# Mutating a minibinder against a Hymenobacter DUF7878 domain-containing protein

The target was a DUF7878 domain-containing protein from Hymenobacter.

Target sequence: MKFLFRITEVNKALLIKYPYAALDGSLTVLIKEVMFFDNEGISLLDFAMCVGKWLKEIATGSFLDFDYSSNEYEENPVLHFSRINNHYYTLHSAWVESYADNILGLGEITHCLRIFLQELDTYMQQEYGVAFSNIPLLTLH

Starting binder: MKLSRKQRQRLRKILSEYPSVAPEGSFLIAFIRSEAAGNSPEIIRRLEYLYDRGIRNREFRELIQELKEKAKQ

The two are predicted to dock like this:
């Protein structure tokens, strides 16, 4: 699976103190090269904070559902991984009207989300001179 | 107040057409996304301020009226 992003708007004045509102873009989720989710209007750093927290829980052996819901939208969750067991999850979204079975291995999910975080961090360093390590809400993991 | 995805897309499109109010538009988006998102009267005041400042767009006025009705619920 792949998590792809594209930045559509940045408010550099908000990056450090209000990251959840500073970086707007599109998020694309591919499952075996098939598009599951492709939408704009995503707060990419708000999503990244949610991802970072969940990855920490998984790493400590707490196998929770992943849930990203936005304060901005009525339609939630934006993305949700429902736990079947400690090894397999299903992916859901209130923004997707129909989808095939998407049973996913936890190892693949966590690997692909770590790549997403690394790519977003690198992009921000290159384009804005701001790394995740400069943003308190993203460094507390 | 929360927006539908369509309302959010309309708002973003309108704001992108008026770069002269881009700072105020960005603060509005930040306000909607923040913990203060339940403060519907303040969100409406900010929308009306943007309308008065130069977004004299019929689609924007219609969006403001929709959001005012939503704020009553």

Every structure and effect on binding described here came from computation, not experiment.

## G to R at position 25

We began in the binder's second helix, where G25 had no steady contact with the target. With R in its place, the binder was predicted to underperform the incumbent, our starting design. The variant had no reliable pose, so contacts could not tell us why.

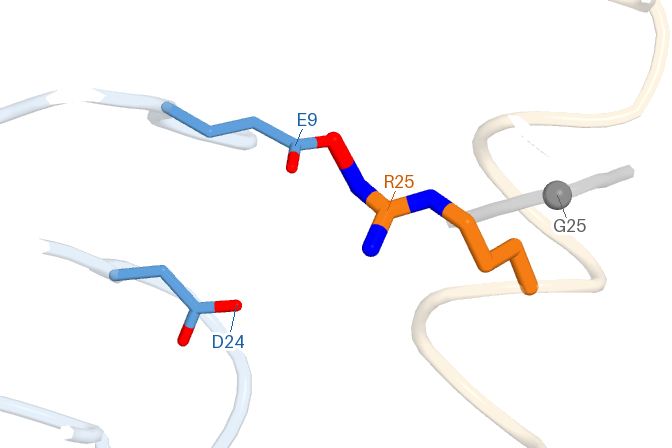
G to R at position 25 near target E9 and D24, with the old side chain gray, the new one orange and target residues blue. Throughout, dashed lines are the polar contacts of just the one model drawn; the text follows the consensus of the predictions, so the two can differ.

## A to N at position 22

Binder A22, in the same helix, also lacked a lasting contact. With N there, the complex was expected to be far less stable. Its pose was uncertain; perhaps N, which suits helices less well than A, disturbed the local fold.

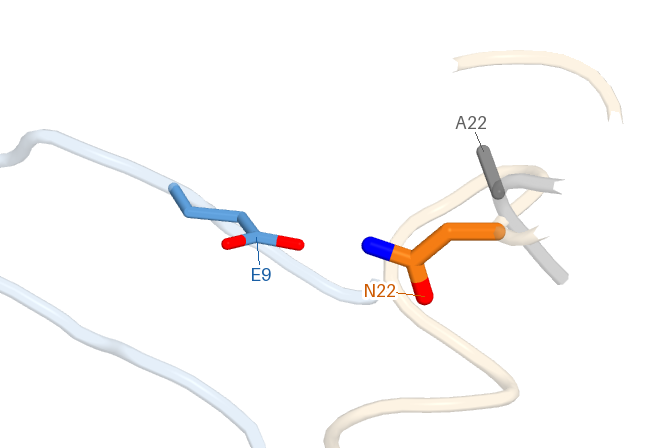
A to N at position 22, overlaid on the earlier pose, near target E9.

## S to T at position 4, A to G at position 36

Both positions lay in binder loops. S4 grazed target Y73, E74 and E75, while A36 held no contact. The variant showed better predicted binding and became the incumbent. T4 grazed the same residues and G36 gained no partner, leaving the improvement unexplained.

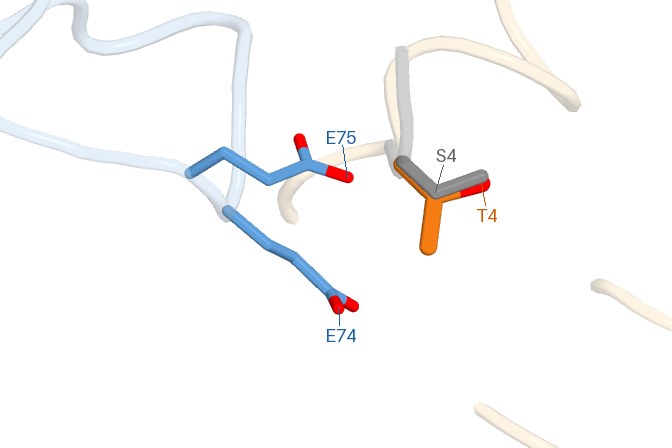
S to T at position 4 beside target E74 and E75.

## K to R at position 2, N to G at position 39, L to M at position 47

Binder K2 hydrogen-bonded to the backbone of target S70 and lay along the target's loop from N71 to E74. Binder N39, in a loop, and L47, in the third helix, had no steady partners. This variant was expected to bind less avidly than the incumbent. R2 retained only target Y73 and E74, and binder S34 left target Y20. That thinner interface may have mattered, though no single mutation could be blamed.

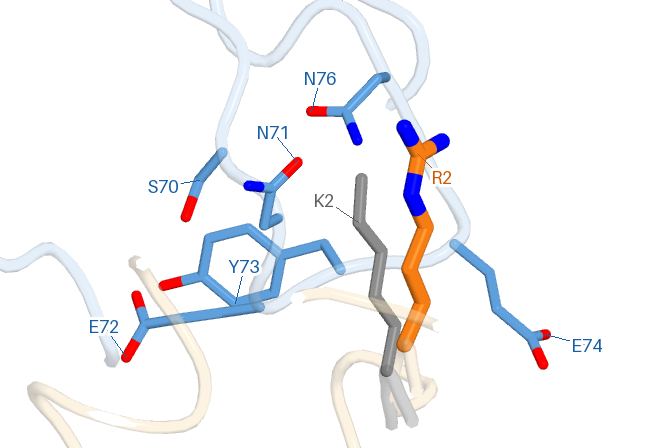
K to R at position 2 beside target S70 through E74 and N76.

## R to K at position 5, R to I at position 33, K to E at position 70

Binder R5, in the first helix, hydrogen-bonded to target N39 and E75 and rested against Y73 and W95. In the second helix, binder R33 formed salt bridges with target D24 and E72; in the fourth, binder K70 formed one with target E74.

In the model, these mutations seemed to hurt binding badly, and no dependable pose emerged. Think about the charges: I33 could not form salt bridges, and E70 would face another acid. Removing positive charge from this acidic surface was a plausible cause.

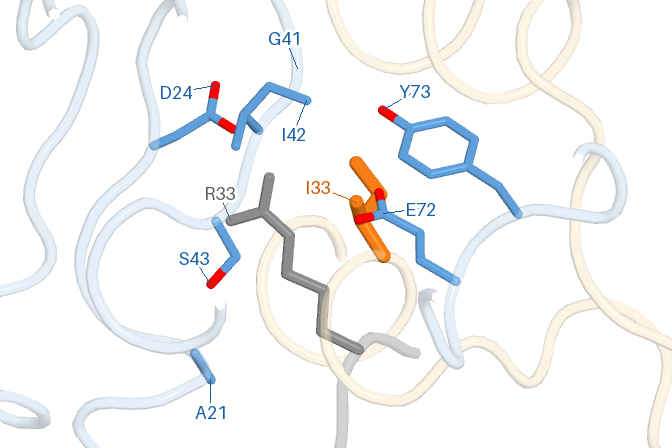
R to I at position 33, overlaid on the earlier pose, with target residues including D24, S43 and E72.

## R to S at position 8, P to D at position 23

Binder R8, in the first helix, paired with target D24 and E72 and leaned on Y73. P23, in the second, had no steady contact. With both mutations, the binder was predicted to outperform the incumbent, and it took over.

S8 hydrogen-bonded to target E72 and still touched Y73, while D23 found no partner. Binder R12 traded its salt bridge with target E9 for one with E72, and binder R33 gained a backbone hydrogen bond to target N71. The smaller S8 may have let its neighbor settle in, although replacing the proline could also have helped.

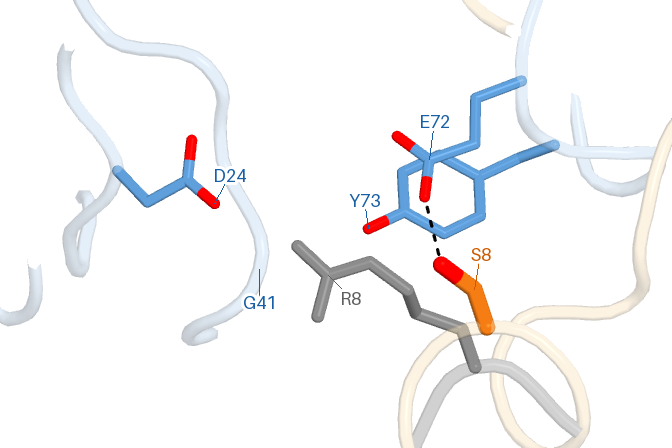
R to S at position 8 among target D24, G41, E72 and Y73.

## L to R at position 3, T to H at position 4

In the binder's opening loop, L3 made backbone-to-backbone hydrogen bonds with target E72 and E74, and T4 brushed target Y73 through E75. Given these mutations, the modelled complex was much less stable. No trustworthy pose remained, so a disturbed backbone pairing was only a guess.

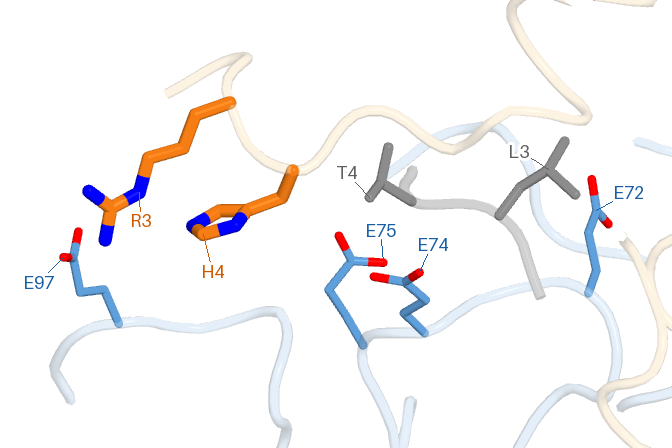
L to R at position 3 and T to H at position 4, overlaid on the earlier pose, near target E72, E74 and E75.

## R to Y at position 12, S to V at position 26

Binder R12, in the first helix, bridged target D24 and E72, while S26, in the second, hydrogen-bonded to target N11. The variant showed far poorer predicted binding. Y12 offered only a hydrogen bond to target E72, and V26 exchanged its polar contact for packing against target L14. Losing the charge, the hydroxyl at 26, or both could have been responsible.

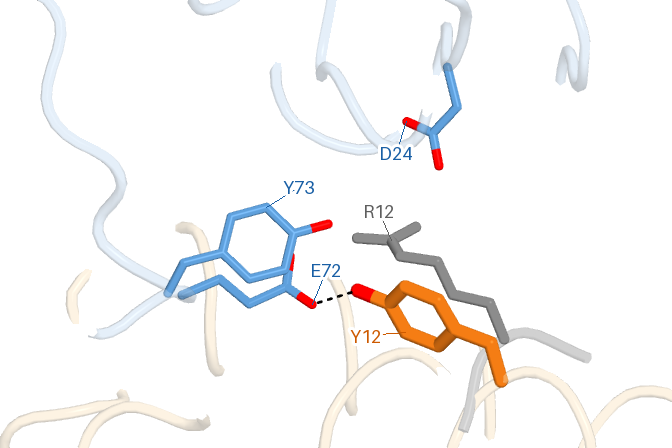
R to Y at position 12 near target D24, E72 and Y73.

## S to N at position 8, R to N at position 12

Binder S8 hydrogen-bonded to target E72 and touched Y73, beside the salt bridges of binder R12. This variant was expected to bind much less avidly. N8 preserved the contacts of S8, but N12 lost hold of the target, and binder K2 stopped packing against target E72. Again, suspicion fell on the missing charge at 12.

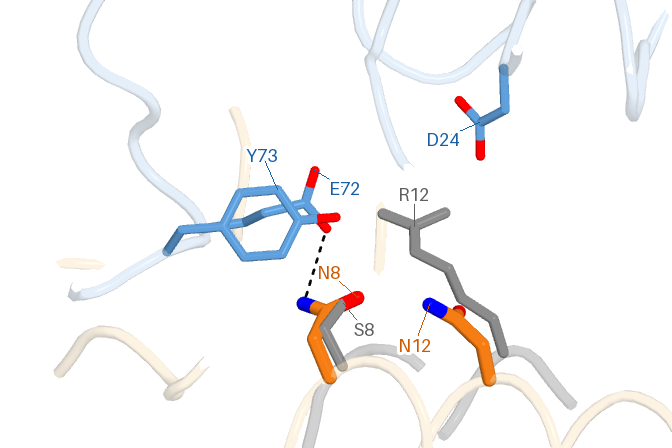
S to N at position 8 and R to N at position 12 near target D24, E72 and Y73.

## K to M at position 2, L to Y at position 3, F to M at position 27

Binder K2 and L3 held the target's S70 to E74 loop, and F27, in the second helix, skimmed target L14 and Y18. Computationally, the mutations appeared to hurt binding severely. M2 kept the packing but lost the hydrogen bond to target S70, Y3 kept the backbone pairing, and M27 rested on target Y18. An uncharged residue 2 may have suited that acidic loop poorly, but the contacts changed little for so large a drop.

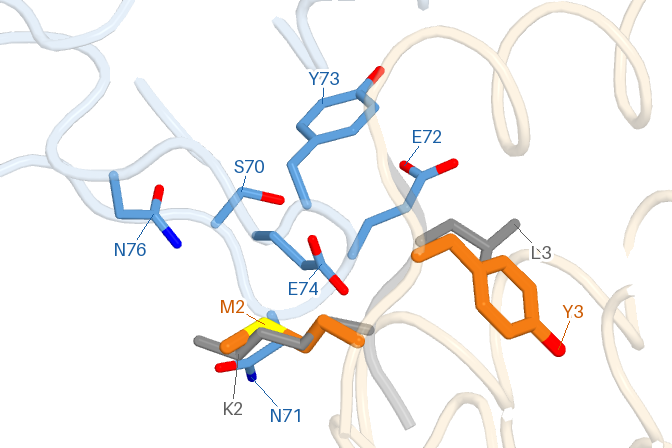
K to M at position 2 and L to Y at position 3 along target S70 through E74 and N76.

## R to K at position 12

Binder R12 still paired with target D24 and E72. With K there, the binder was predicted to outperform the incumbent and replaced it. K12 kept the salt bridge to target E72, released D24 and hydrogen-bonded to Y73. Here we could credit one mutation: K preserved the charge, and its smaller tip perhaps fitted better.

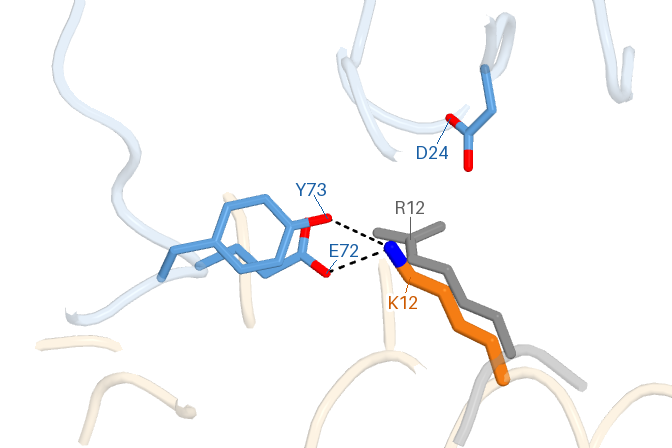
R to K at position 12 near target D24, E72 and Y73.

## K to R at position 2, G to R at position 25, S to T at position 26

Binder K2 hydrogen-bonded to target S70 and S26 to target N11, while G25 had no partner. With these mutations, the complex was computed to be more stable, giving us a new incumbent.

R2 hydrogen-bonded to target N71 and packed along its loop, and R25 leaned on target E9. T26 kept the bond to target N11 while adding packing against L14, A21 and A22. Binder K12 reached target D24, and binder D23 engaged target N11 and L14, although binder R33 and S34 stopped packing on target Y20.

Remember that R2 and R25 had each appeared in a predicted loser. T26, offering both a hydroxyl and a methyl, was therefore an attractive explanation, but it was never tested alone and the background had changed.

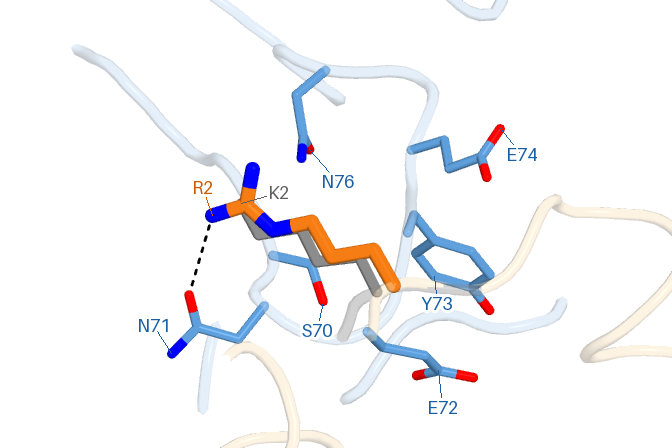
K to R at position 2 beside target S70 through E74 and N76.

## Y to E at position 49

Binder Y49, in the third helix, had no steady target contact. The variant showed essentially unchanged predicted binding, and the incumbent stayed. E49 made no contact either, presumably lying too far away to matter.

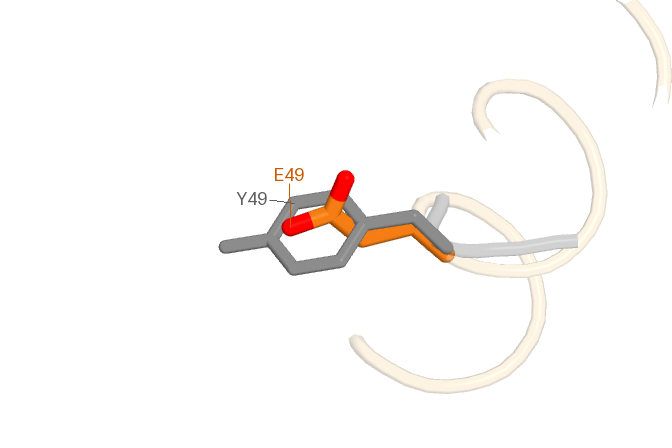
Y to E at position 49, with no target residue close enough to draw.

## F to E at position 27

Binder F27 now packed against target L14 and Y18. The variant was expected to bind about as avidly as the incumbent, which we kept. E27 retained only target Y18, while binder T26 added packing on target N11 and binder R33 on target Y20. Apparently the aromatic ring was dispensable.

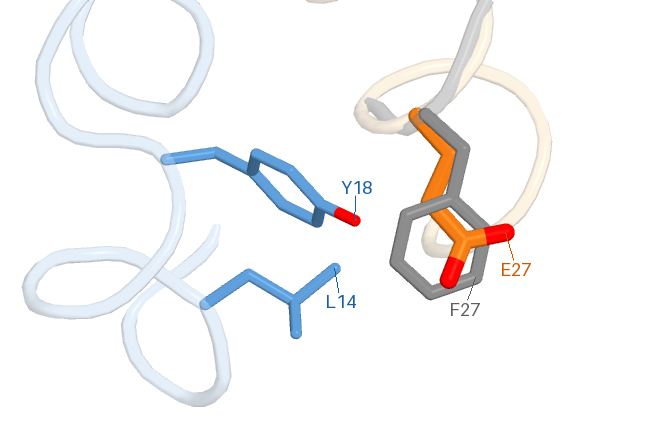
F to E at position 27 beside target L14 and Y18.

## L to W at position 3, T to S at position 26

Binder L3 paired with the backbone of target E72 and E74, while T26 bonded to target N11 and nestled against L14, A21 and A22. These mutations seemed to hurt modelled binding greatly. W3 kept the pairing and S26 the hydrogen bond, but the packing at 26 vanished. Binder R2 shifted its bond from target N71 to S70, and binder K12 lost target D24. Either the missing methyl or the bulky W could have been responsible.

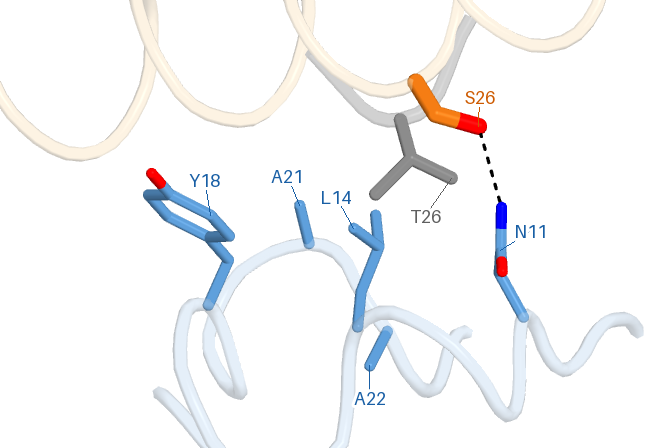
T to S at position 26 among target N11, L14, Y18, A21 and A22.

## R to K at position 10, K to R at position 12, I to T at position 43

Binder K12 engaged target D24, E72 and Y73; R10 and I43, in the first and third helices, had no steady partners. With these mutations, the binder was predicted to fall far short of the incumbent. K10 and T43 made no contacts, and R12 kept the salt bridges but missed target Y73. Binder R2 lost its bond to target N71, and binder D23 let go of target N11 and L14. This fitted the earlier preference for K12, though the other mutations may have contributed.

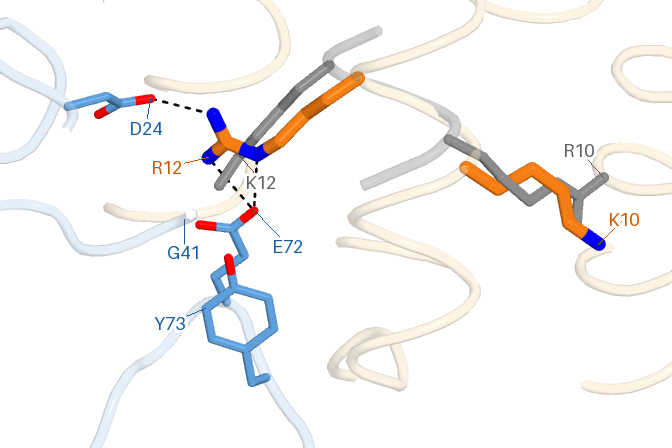
K to R at position 12 and R to K at position 10, with target D24, G41, E72 and Y73.

## What this target wanted

The best design carried R2, T4, S8, K12, D23, R25, T26 and G36. It had a confidently modelled interface and was predicted to bind far better than the start.

Final binder: MRLTRKQSQRLKKILSEYPSVADERTFLIAFIRSEGAGNSPEIIRRLEYLYDRGIRNREFRELIQELKEKAKQ

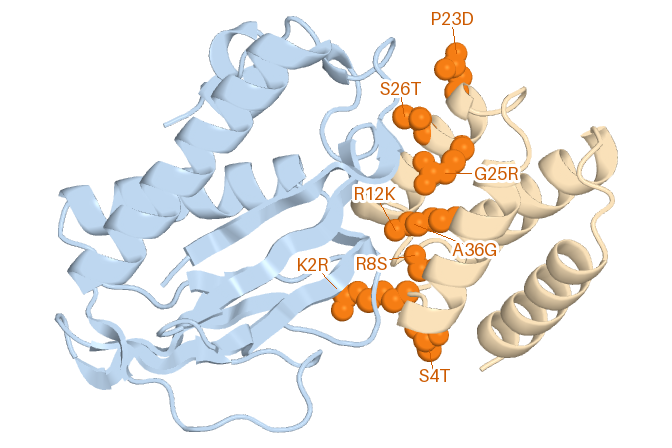
The final complex, with the target pale blue, the binder pale orange and side chains that differ from the start as orange spheres.

So what did the predictions favor? First, positive charge facing the target's acids: binder K12 and R33 at target D24 and E72, and binder K70 at target E74. At 12, K beat R, and a small polar S was welcome nearby at 8. Second, a grip along the target's N71 to E75 loop, supplied by a long basic residue at binder position 2, the backbone of L3, and R5, which also reached target N39 and W95. Third, a small side chain at binder position 26 that could both hydrogen-bond to target N11 and pack against L14, A21 and A22, as T did.

Binder positions 27 and 49 tolerated E. The predictions argued against N at 22 and, from combined mutations only, against uncharged residues at 2, 12 or 33, an acid at 70, and replacing L3 with something larger.